# Editing a minibinder against a FitA-like antitoxin protein

The target is the antitoxin FitA-like ribbon-helix-helix domain-containing protein from Eubacteriales.

Target sequence: MANILIRNVDETVALRLHELASKKGMSREAYIRDLFNSVSVSGELKELDFKYANLVQLLTDQAKMLSDIIDRNTYVLEMIQERIHDNGQS

Starting binder sequence: MREERQEEILEDAKELKEESKDDGEYFKEKVEFLRERIERLRRRAPEGDEDAEEKLEELEKDLRELMDEMTRRYRSLERKAREILEEDLRAD

In silico complex, binder last:
């Protein structure tokens, strides 16, 4: 048996944990112990999932930037073509 | 004659628009392929993937290389577009 001391928990968070534990008929400490047990088994999987999700977000952001840059360049080039075409027909 | 210079600008703009479209399609395909690869590995991770750390490192390397390639290409396309615009303005 080991003791863990966690200080400076946000009051709102502490209240929410108490409410969640009460819904399950548990003390807040017992509820937190159950969370620790669950996380200790799945912690590596959650960390890996977080890293994969970050990579997907980076790709999504890059694809958006790509689309925007191409649209801007195309707009400028089309304006140049239209201007020259109008002058050449005068 | 002004017509010869305008024709050159029009051809350069046409070629750059095609180059931009081709690059956009190429990178969209590479991004989607890498995204699908990431999502597939994400779904398989709970099943116990003993090579997960190595696969993640390869993904991060591939992502970085793709992002660097995209950045270089877009800077080149923007520079070429600026050069055409500047040439058009001087002809004015």
């Amino acid at each position: 048996m080991a003791n863990i001391l966690i200080r400076n928990v946000d009051e709102t968070v502490a209240l929410r944990l108490h409410e969640l534990a009460s819904k399950k008929g548990m003390s807040r400490e017992a509820y937190i112990r159950d969370l620790f047990n669950s996380v200790s088994v799945s912690g590596e999987l959650k960390e890996l999932d977080f890293k994969y999700a970050n990579l997907v977000q980076l790709l999504t952001d890059q694809a958006k930037m790509l689309s925007d840059i191409i649209d801007r360049n195309t707009y400028v080039l089309e304006m140049i073509q239209e201007r020259i075409h109008d002058n050449g027909q005068s | 004659m002004r017509e010869e210079r305008q024709e050159e600008i029009l051809e350069d703009a046409k070629e750059l628009k095609e180059e931009s479209k081709d690059d956009g399609e190429y990178f969209k395909e590479k991004v989607e392929f890498l995204r699908e690869r990431i999502e597939r590995l994400r779904r398989r991770a709970p099943e116990g993937d003993e090579d997960a750390e190595e696969k993640l490192e390869e993904l991060e390397k591939d992502l970085r290389e793709l992002m660097d390639e995209m950045t270089r290409r877009y800077r080149s396309l923007e520079r070429k577009a600026r050069e055409i615009l500047e040439e058009d303005l001087r002809a004015d």

All structures and binding effects described here are predicted by computation, not measured in a laboratory.

1. The first step is I38V+I84V. Ile38, in the binder's first helix, rests against target Tyr52, Leu55 and Val56, while Ile84, in its second helix, meets target Leu77. The edits loosen the predicted grip. Val38 loses Leu55, whereas Val84 still reaches Leu77. Valine is one carbon smaller, so thinner hydrophobic packing is a plausible cause. The starting design is retained.

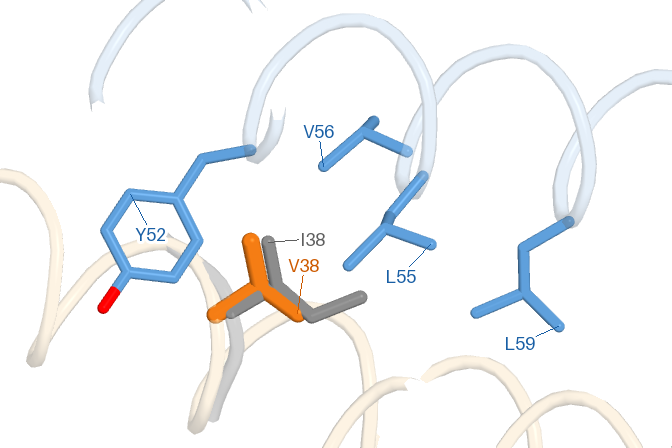
Edit I38V, with the old side chain gray, the new one orange, and target Tyr52, Leu55, Val56 and Leu59 blue. Dashes in these pictures mark polar contacts in a single prediction; a bond that most other predictions lack is treated as absent in the text.

2. L10A+R42A edits both ends of the first helix. Binder Leu10 touches target Gln81 and Ile84, and Arg42 forms a salt bridge with target Asp49 while leaning on Tyr52 and Ala53. The pair is predicted to impair binding severely and is dropped. The variant cannot be placed reliably on the target. Alanine probably lacks the reach for these contacts, though the two edits cannot be judged separately.

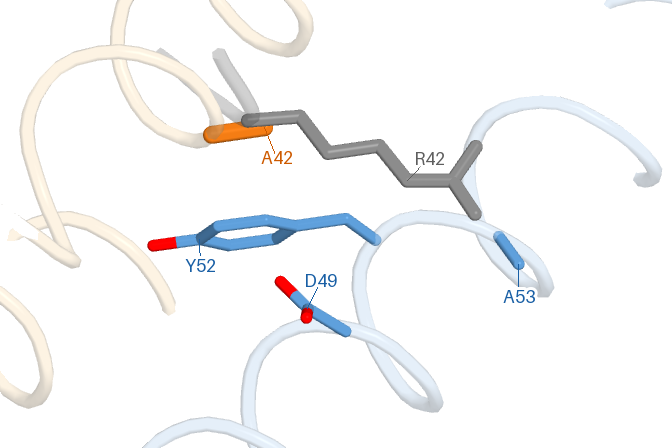
Edit R42A beside target Asp49, Tyr52 and Ala53.

3. L34V+M70E changes binder Leu34, which meets target Leu59, and Met70, which lies against target Gln62 and Leu66 from the second helix. Predicted binding after this step is reduced, and neither edit is kept. The new contacts are uncertain. Putting a charge beside a target leucine may be costly, as may shortening the side chain at position 34.

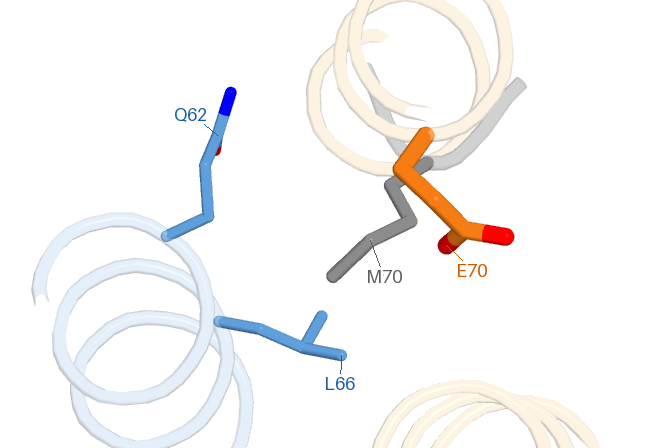
Edit M70E beside target Gln62 and Leu66.

4. Next comes K17E+L66R. Binder Lys17 lies along target Leu77, pairs with the charge of Glu78 and hydrogen-bonds to Gln81, while binder Leu66 only grazes target Leu59. If these edits are made, binding is expected to be far poorer, so both are discarded. No dependable arrangement of the complex emerges. A likely contributor is the charge reversal, which would turn attraction to Glu78 into repulsion.

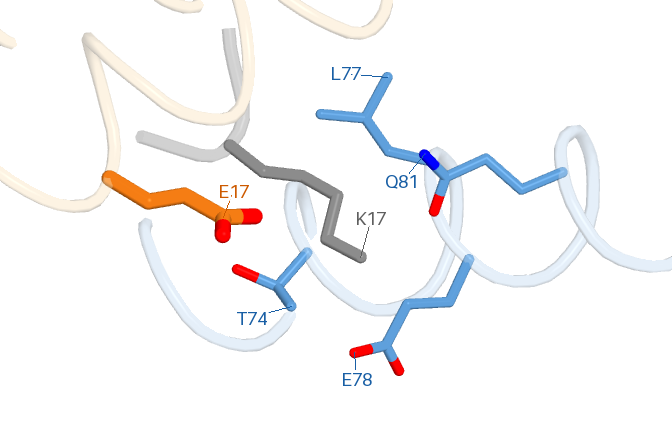
Edit K17E, overlaid on the earlier design's pose, with target Thr74, Leu77, Glu78 and Gln81.

5. R35Y+Y74W edits each helix once. Binder Arg35 brushes target Val56, Leu59 and Thr60, and Tyr74 sits against target Leu66, Ile69 and Ile70. The bottom line is poorer predicted binding, and the starting design stays. Tyr35 gains closer packing and a hydrogen bond to Thr60, but Trp74 trades Leu66 and Ile70 for target Met65, keeping Ile69. The larger ring may fit this patch badly enough to outweigh any gain.

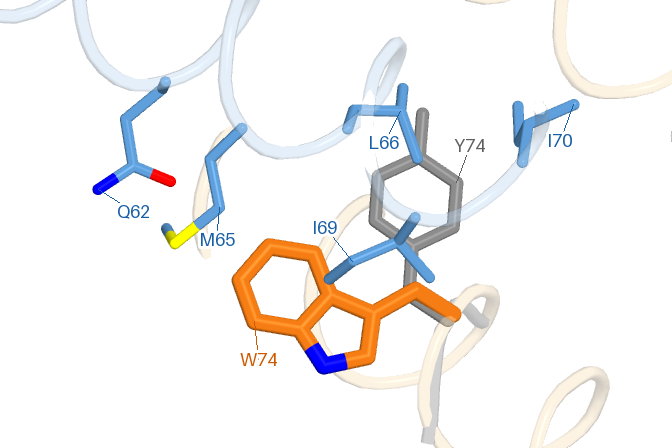
Edit Y74W among target Gln62, Met65, Leu66, Ile69 and Ile70.

6. L10I+A13E alters neighboring turns of the binder's first helix. Both old residues touch target Gln81, and Leu10 also meets target Ile84. According to the structural model, the pair greatly decreases binding, and it is set aside. The variant's placement is too uncertain to assign contacts. Glutamate may crowd a space suited to alanine, although isoleucine's different branching could also matter.

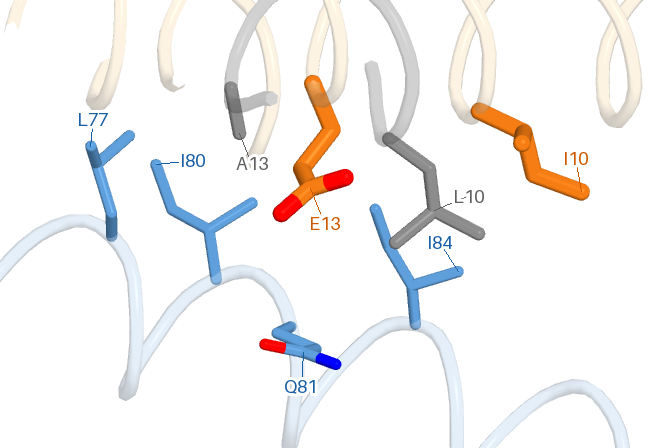
Edits A13E and L10I near target Leu77, Ile80, Gln81 and Ile84.

7. The binder is altered by L56I+D92W. Its Leu56, in the second helix, contacts target Lys51 and Tyr52, and its terminal Asp92 skims target Arg83. The modelled grip stays about as it was, and the edits are not adopted. Ile56 adds target Leu48, but binder Glu60 and Leu63 lose target Leu55, so the changes may cancel. Trp92 finds no lasting partner.

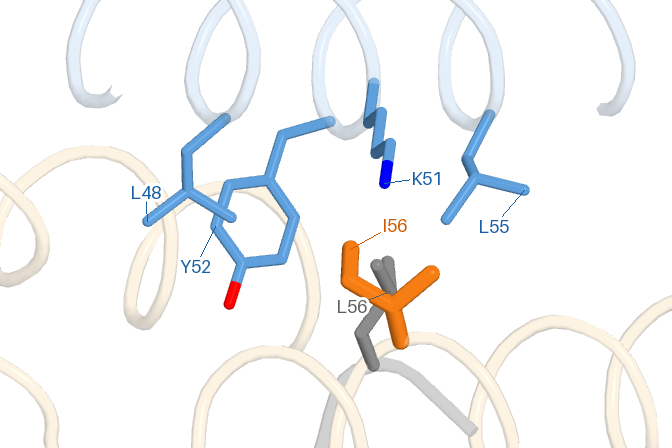
Edit L56I beside target Leu48, Lys51, Tyr52 and Leu55.

8. E53H+Y74G changes two residues of the binder's second helix. Glu53 has no stable contact, whereas Tyr74 covers target Leu66, Ile69 and Ile70. The pair is predicted to improve binding and gives the best design so far. His53 also lacks a stable contact and Gly74 only grazes Leu66 and Ile69, but binder Leu77 gains a backbone hydrogen bond with target Asn73. Removing the ring may let the helices settle together, which would fit the earlier loss with tryptophan, though neither edit is tested alone.

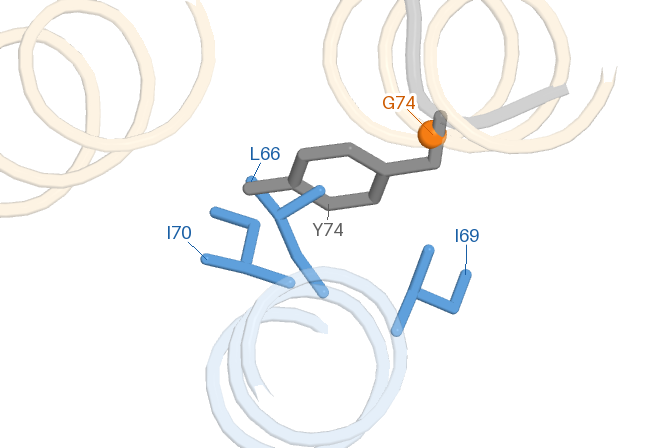
Edit Y74G facing target Leu66, Ile69 and Ile70.

9. S20L+F27S edits the first helix opposite that same patch, where binder Ser20 meets target Ile70 and Phe27 meets target Leu66. Computed binding after this step is sharply reduced, so the step 8 design stands. No trustworthy complex is obtained. Serine probably cannot replace the ring's hydrophobic cover, and leucine may be too large for position 20.

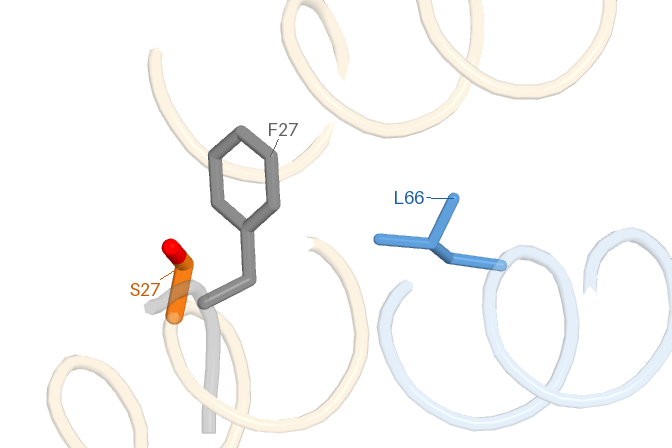
Edit F27S, overlaid on the earlier design's pose, with target Leu66.

10. L77A+I84V shortens two side chains of the second helix. Binder Leu77 touches target Ile70 and makes the backbone bond with Asn73, while binder Ile84 touches target Leu77. With these edits, binding is expected to be poorer, and they are left out. Ala77 merely brushes Asn73, Val84 keeps its partner, and contacts elsewhere shift both ways. Losing the leucine's interactions is a plausible cause, but I84V, also present in step 1, may share the blame.

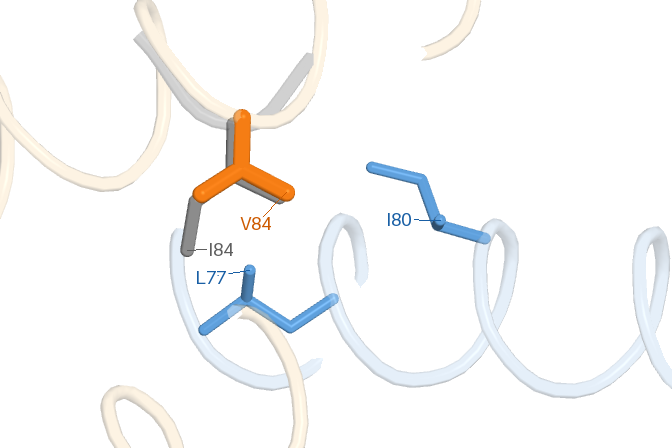
Edit I84V beside target Leu77 and Ile80.

11. L10S+D88Y changes binder Leu10, which rests on target Gln81 and Ile84, and Asp88, late in the second helix, which touches target Ile80 and forms a salt bridge with Arg83. The predicted result is improved binding, and both edits join the best design so far. Ser10 keeps Ile84 and makes a backbone hydrogen bond with Gln81. Tyr88 gives up the salt bridge and spreads over target Ile80, Arg83 and Ile84. A broad ring may suit this largely hydrophobic surface better than a short acid. Distant contacts also rearrange, including a new salt bridge from binder Glu60 to target Lys51, so the credit is uncertain.

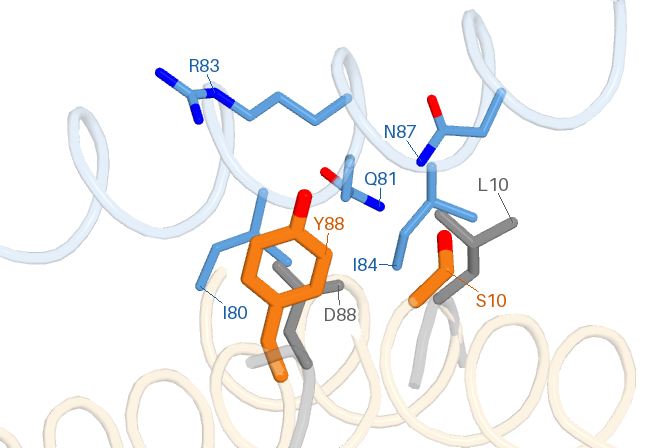
Edits D88Y and L10S around target Ile80, Gln81, Arg83, Ile84 and Asn87.

12. K17R+L56Q replaces binder Lys17, the partner of target Leu77, Glu78 and Gln81, and Leu56, which now rests on target Tyr52. In the structural model, binding is essentially unaffected, and the pair is not carried forward. Arg17 reproduces the lysine's interactions, suggesting that either positive side chain serves. Gln56 makes only glancing contacts, perhaps offset as binder Leu41 regains Tyr52 and binder Arg35 hydrogen-bonds to target Thr60.

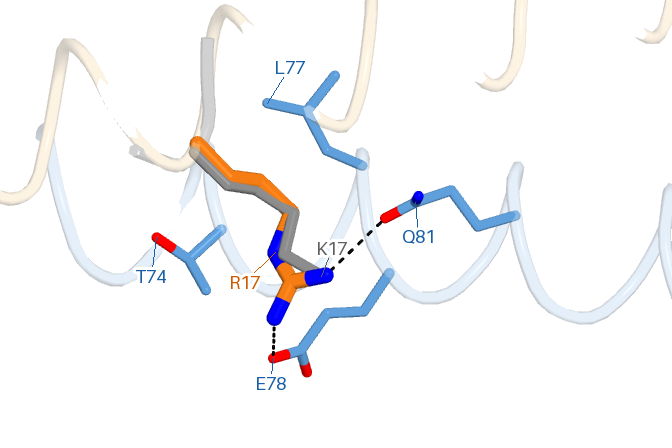
Edit K17R beside target Thr74, Leu77, Glu78 and Gln81.

13. The binder is altered by S10Q+L41S+L63A. Its Ser10 contacts target Gln81 and Ile84, Leu41 in the first helix has no persistent partner, and Leu63 in the second meets target Leu55 and Leu59. The predicted grip tightens, and all three edits enter the best design so far. Gln10 lies against Gln81, Ser41 touches and hydrogen-bonds to target Tyr52, and Ala63 keeps Leu55. Binder Leu34, Ile38 and Leu56 pick up target Leu59, Leu55 and Lys51, respectively, although the salt bridge from binder Glu60 is lost. The smaller side chains may let their neighbors pack closer, but no single edit can be credited.

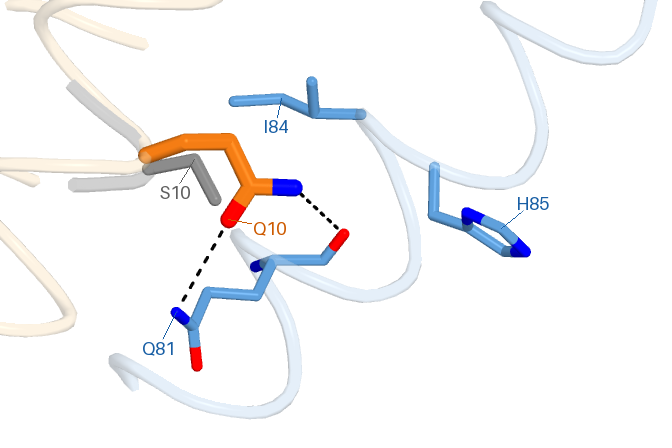
Edit S10Q near target Gln81, Ile84 and His85.

14. R42Q+D49A edits binder Arg42, which pairs with target Asp49 and touches Tyr52 and Ala53, and the binder's own Asp49, a loop residue without a regular partner. The step is predicted to make little difference to binding and is not kept. Gln42 hydrogen-bonds to target Asp49 and retains Tyr52, while binder Ala49 and His53 both reach target Glu44. A neutral hydrogen bond may stand in for the salt bridge, at least alongside these additions.

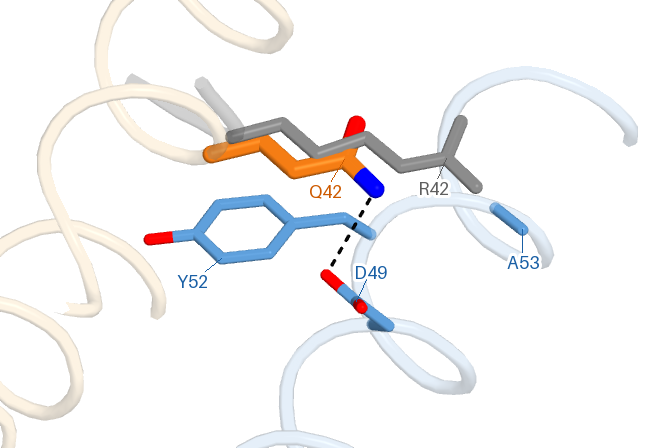
Edit R42Q beside target Asp49, Tyr52 and Ala53.

15. I9K+L66M changes binder Ile9, which sits against target Ile84, and binder Leu66, at the fringe of target Leu59. Modelled binding after these edits is reduced, and both are dropped. Lys9 hardly reaches Ile84, and Met66 remains as peripheral as the leucine. The weakened hydrophobic contact at position 9 seems the likelier cause.

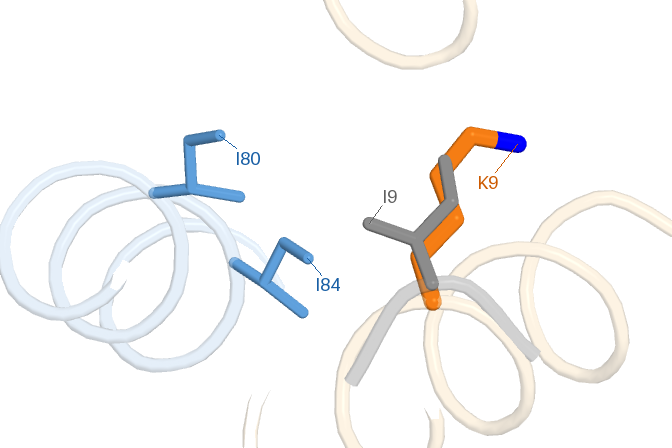
Edit I9K near target Ile80 and Ile84.

16. K14I+G24S edits the binder's first helix, where Lys14 lightly touches target Gln81 and Gly24 just reaches target Ile70. If these edits are made, binding is expected to be comparable, so the best design so far is unchanged. Ile14 and Ser24 make the same faint contacts, probably too marginal for their chemistry to matter much.

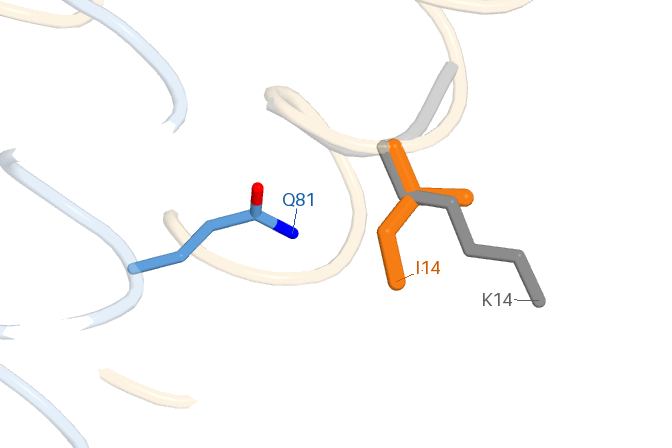
Edit K14I beside target Gln81.

The best design overall comes from step 13. It carries L10Q+L41S+E53H+L63A+Y74G+D88Y relative to the start and is predicted to bind far better, with a confidently modelled interface.

Final binder sequence: MREERQEEIQEDAKELKEESKDDGEYFKEKVEFLRERIERSRRRAPEGDEDAHEKLEELEKDARELMDEMTRRGRSLERKAREILEEYLRAD

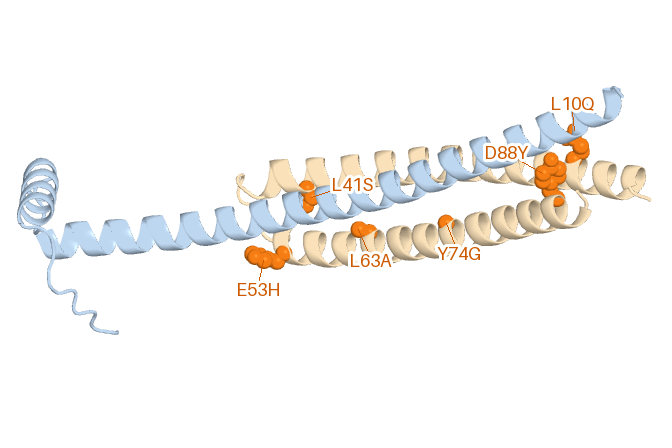
The whole final complex, with the target pale blue, the binder pale orange and side chains that differ from the start as orange spheres.

The predictions favor a long, mostly hydrophobic binder face laid along the helical target. Binder Ile9 meets target Ile84, Phe27 and Met70 cover target Leu66, Leu34 and Ile38 cover target Leu55, Val56 and Leu59, and binder Leu77 and Ile84 meet target Ile70 and Leu77. Polar partners complete the face: a positive side chain at binder position 17 for target Glu78, and arginine or glutamine at 42 for target Asp49.

Because the edits come in groups, preferences at single positions remain inferences. The favored binders have small residues at 63 and 74, serine at 41 for target Tyr52, tyrosine at 88 over target Ile80, Arg83 and Ile84, and a neutral polar residue at 10. Binder positions 14, 24, 56 and 92 appear tolerant of the changes tried. The predictions argue against acids at 13, 17 or 70, a larger ring at 74, and shrinking or making polar the hydrophobic side chains at 9, 27, 34, 38, 77 and 84.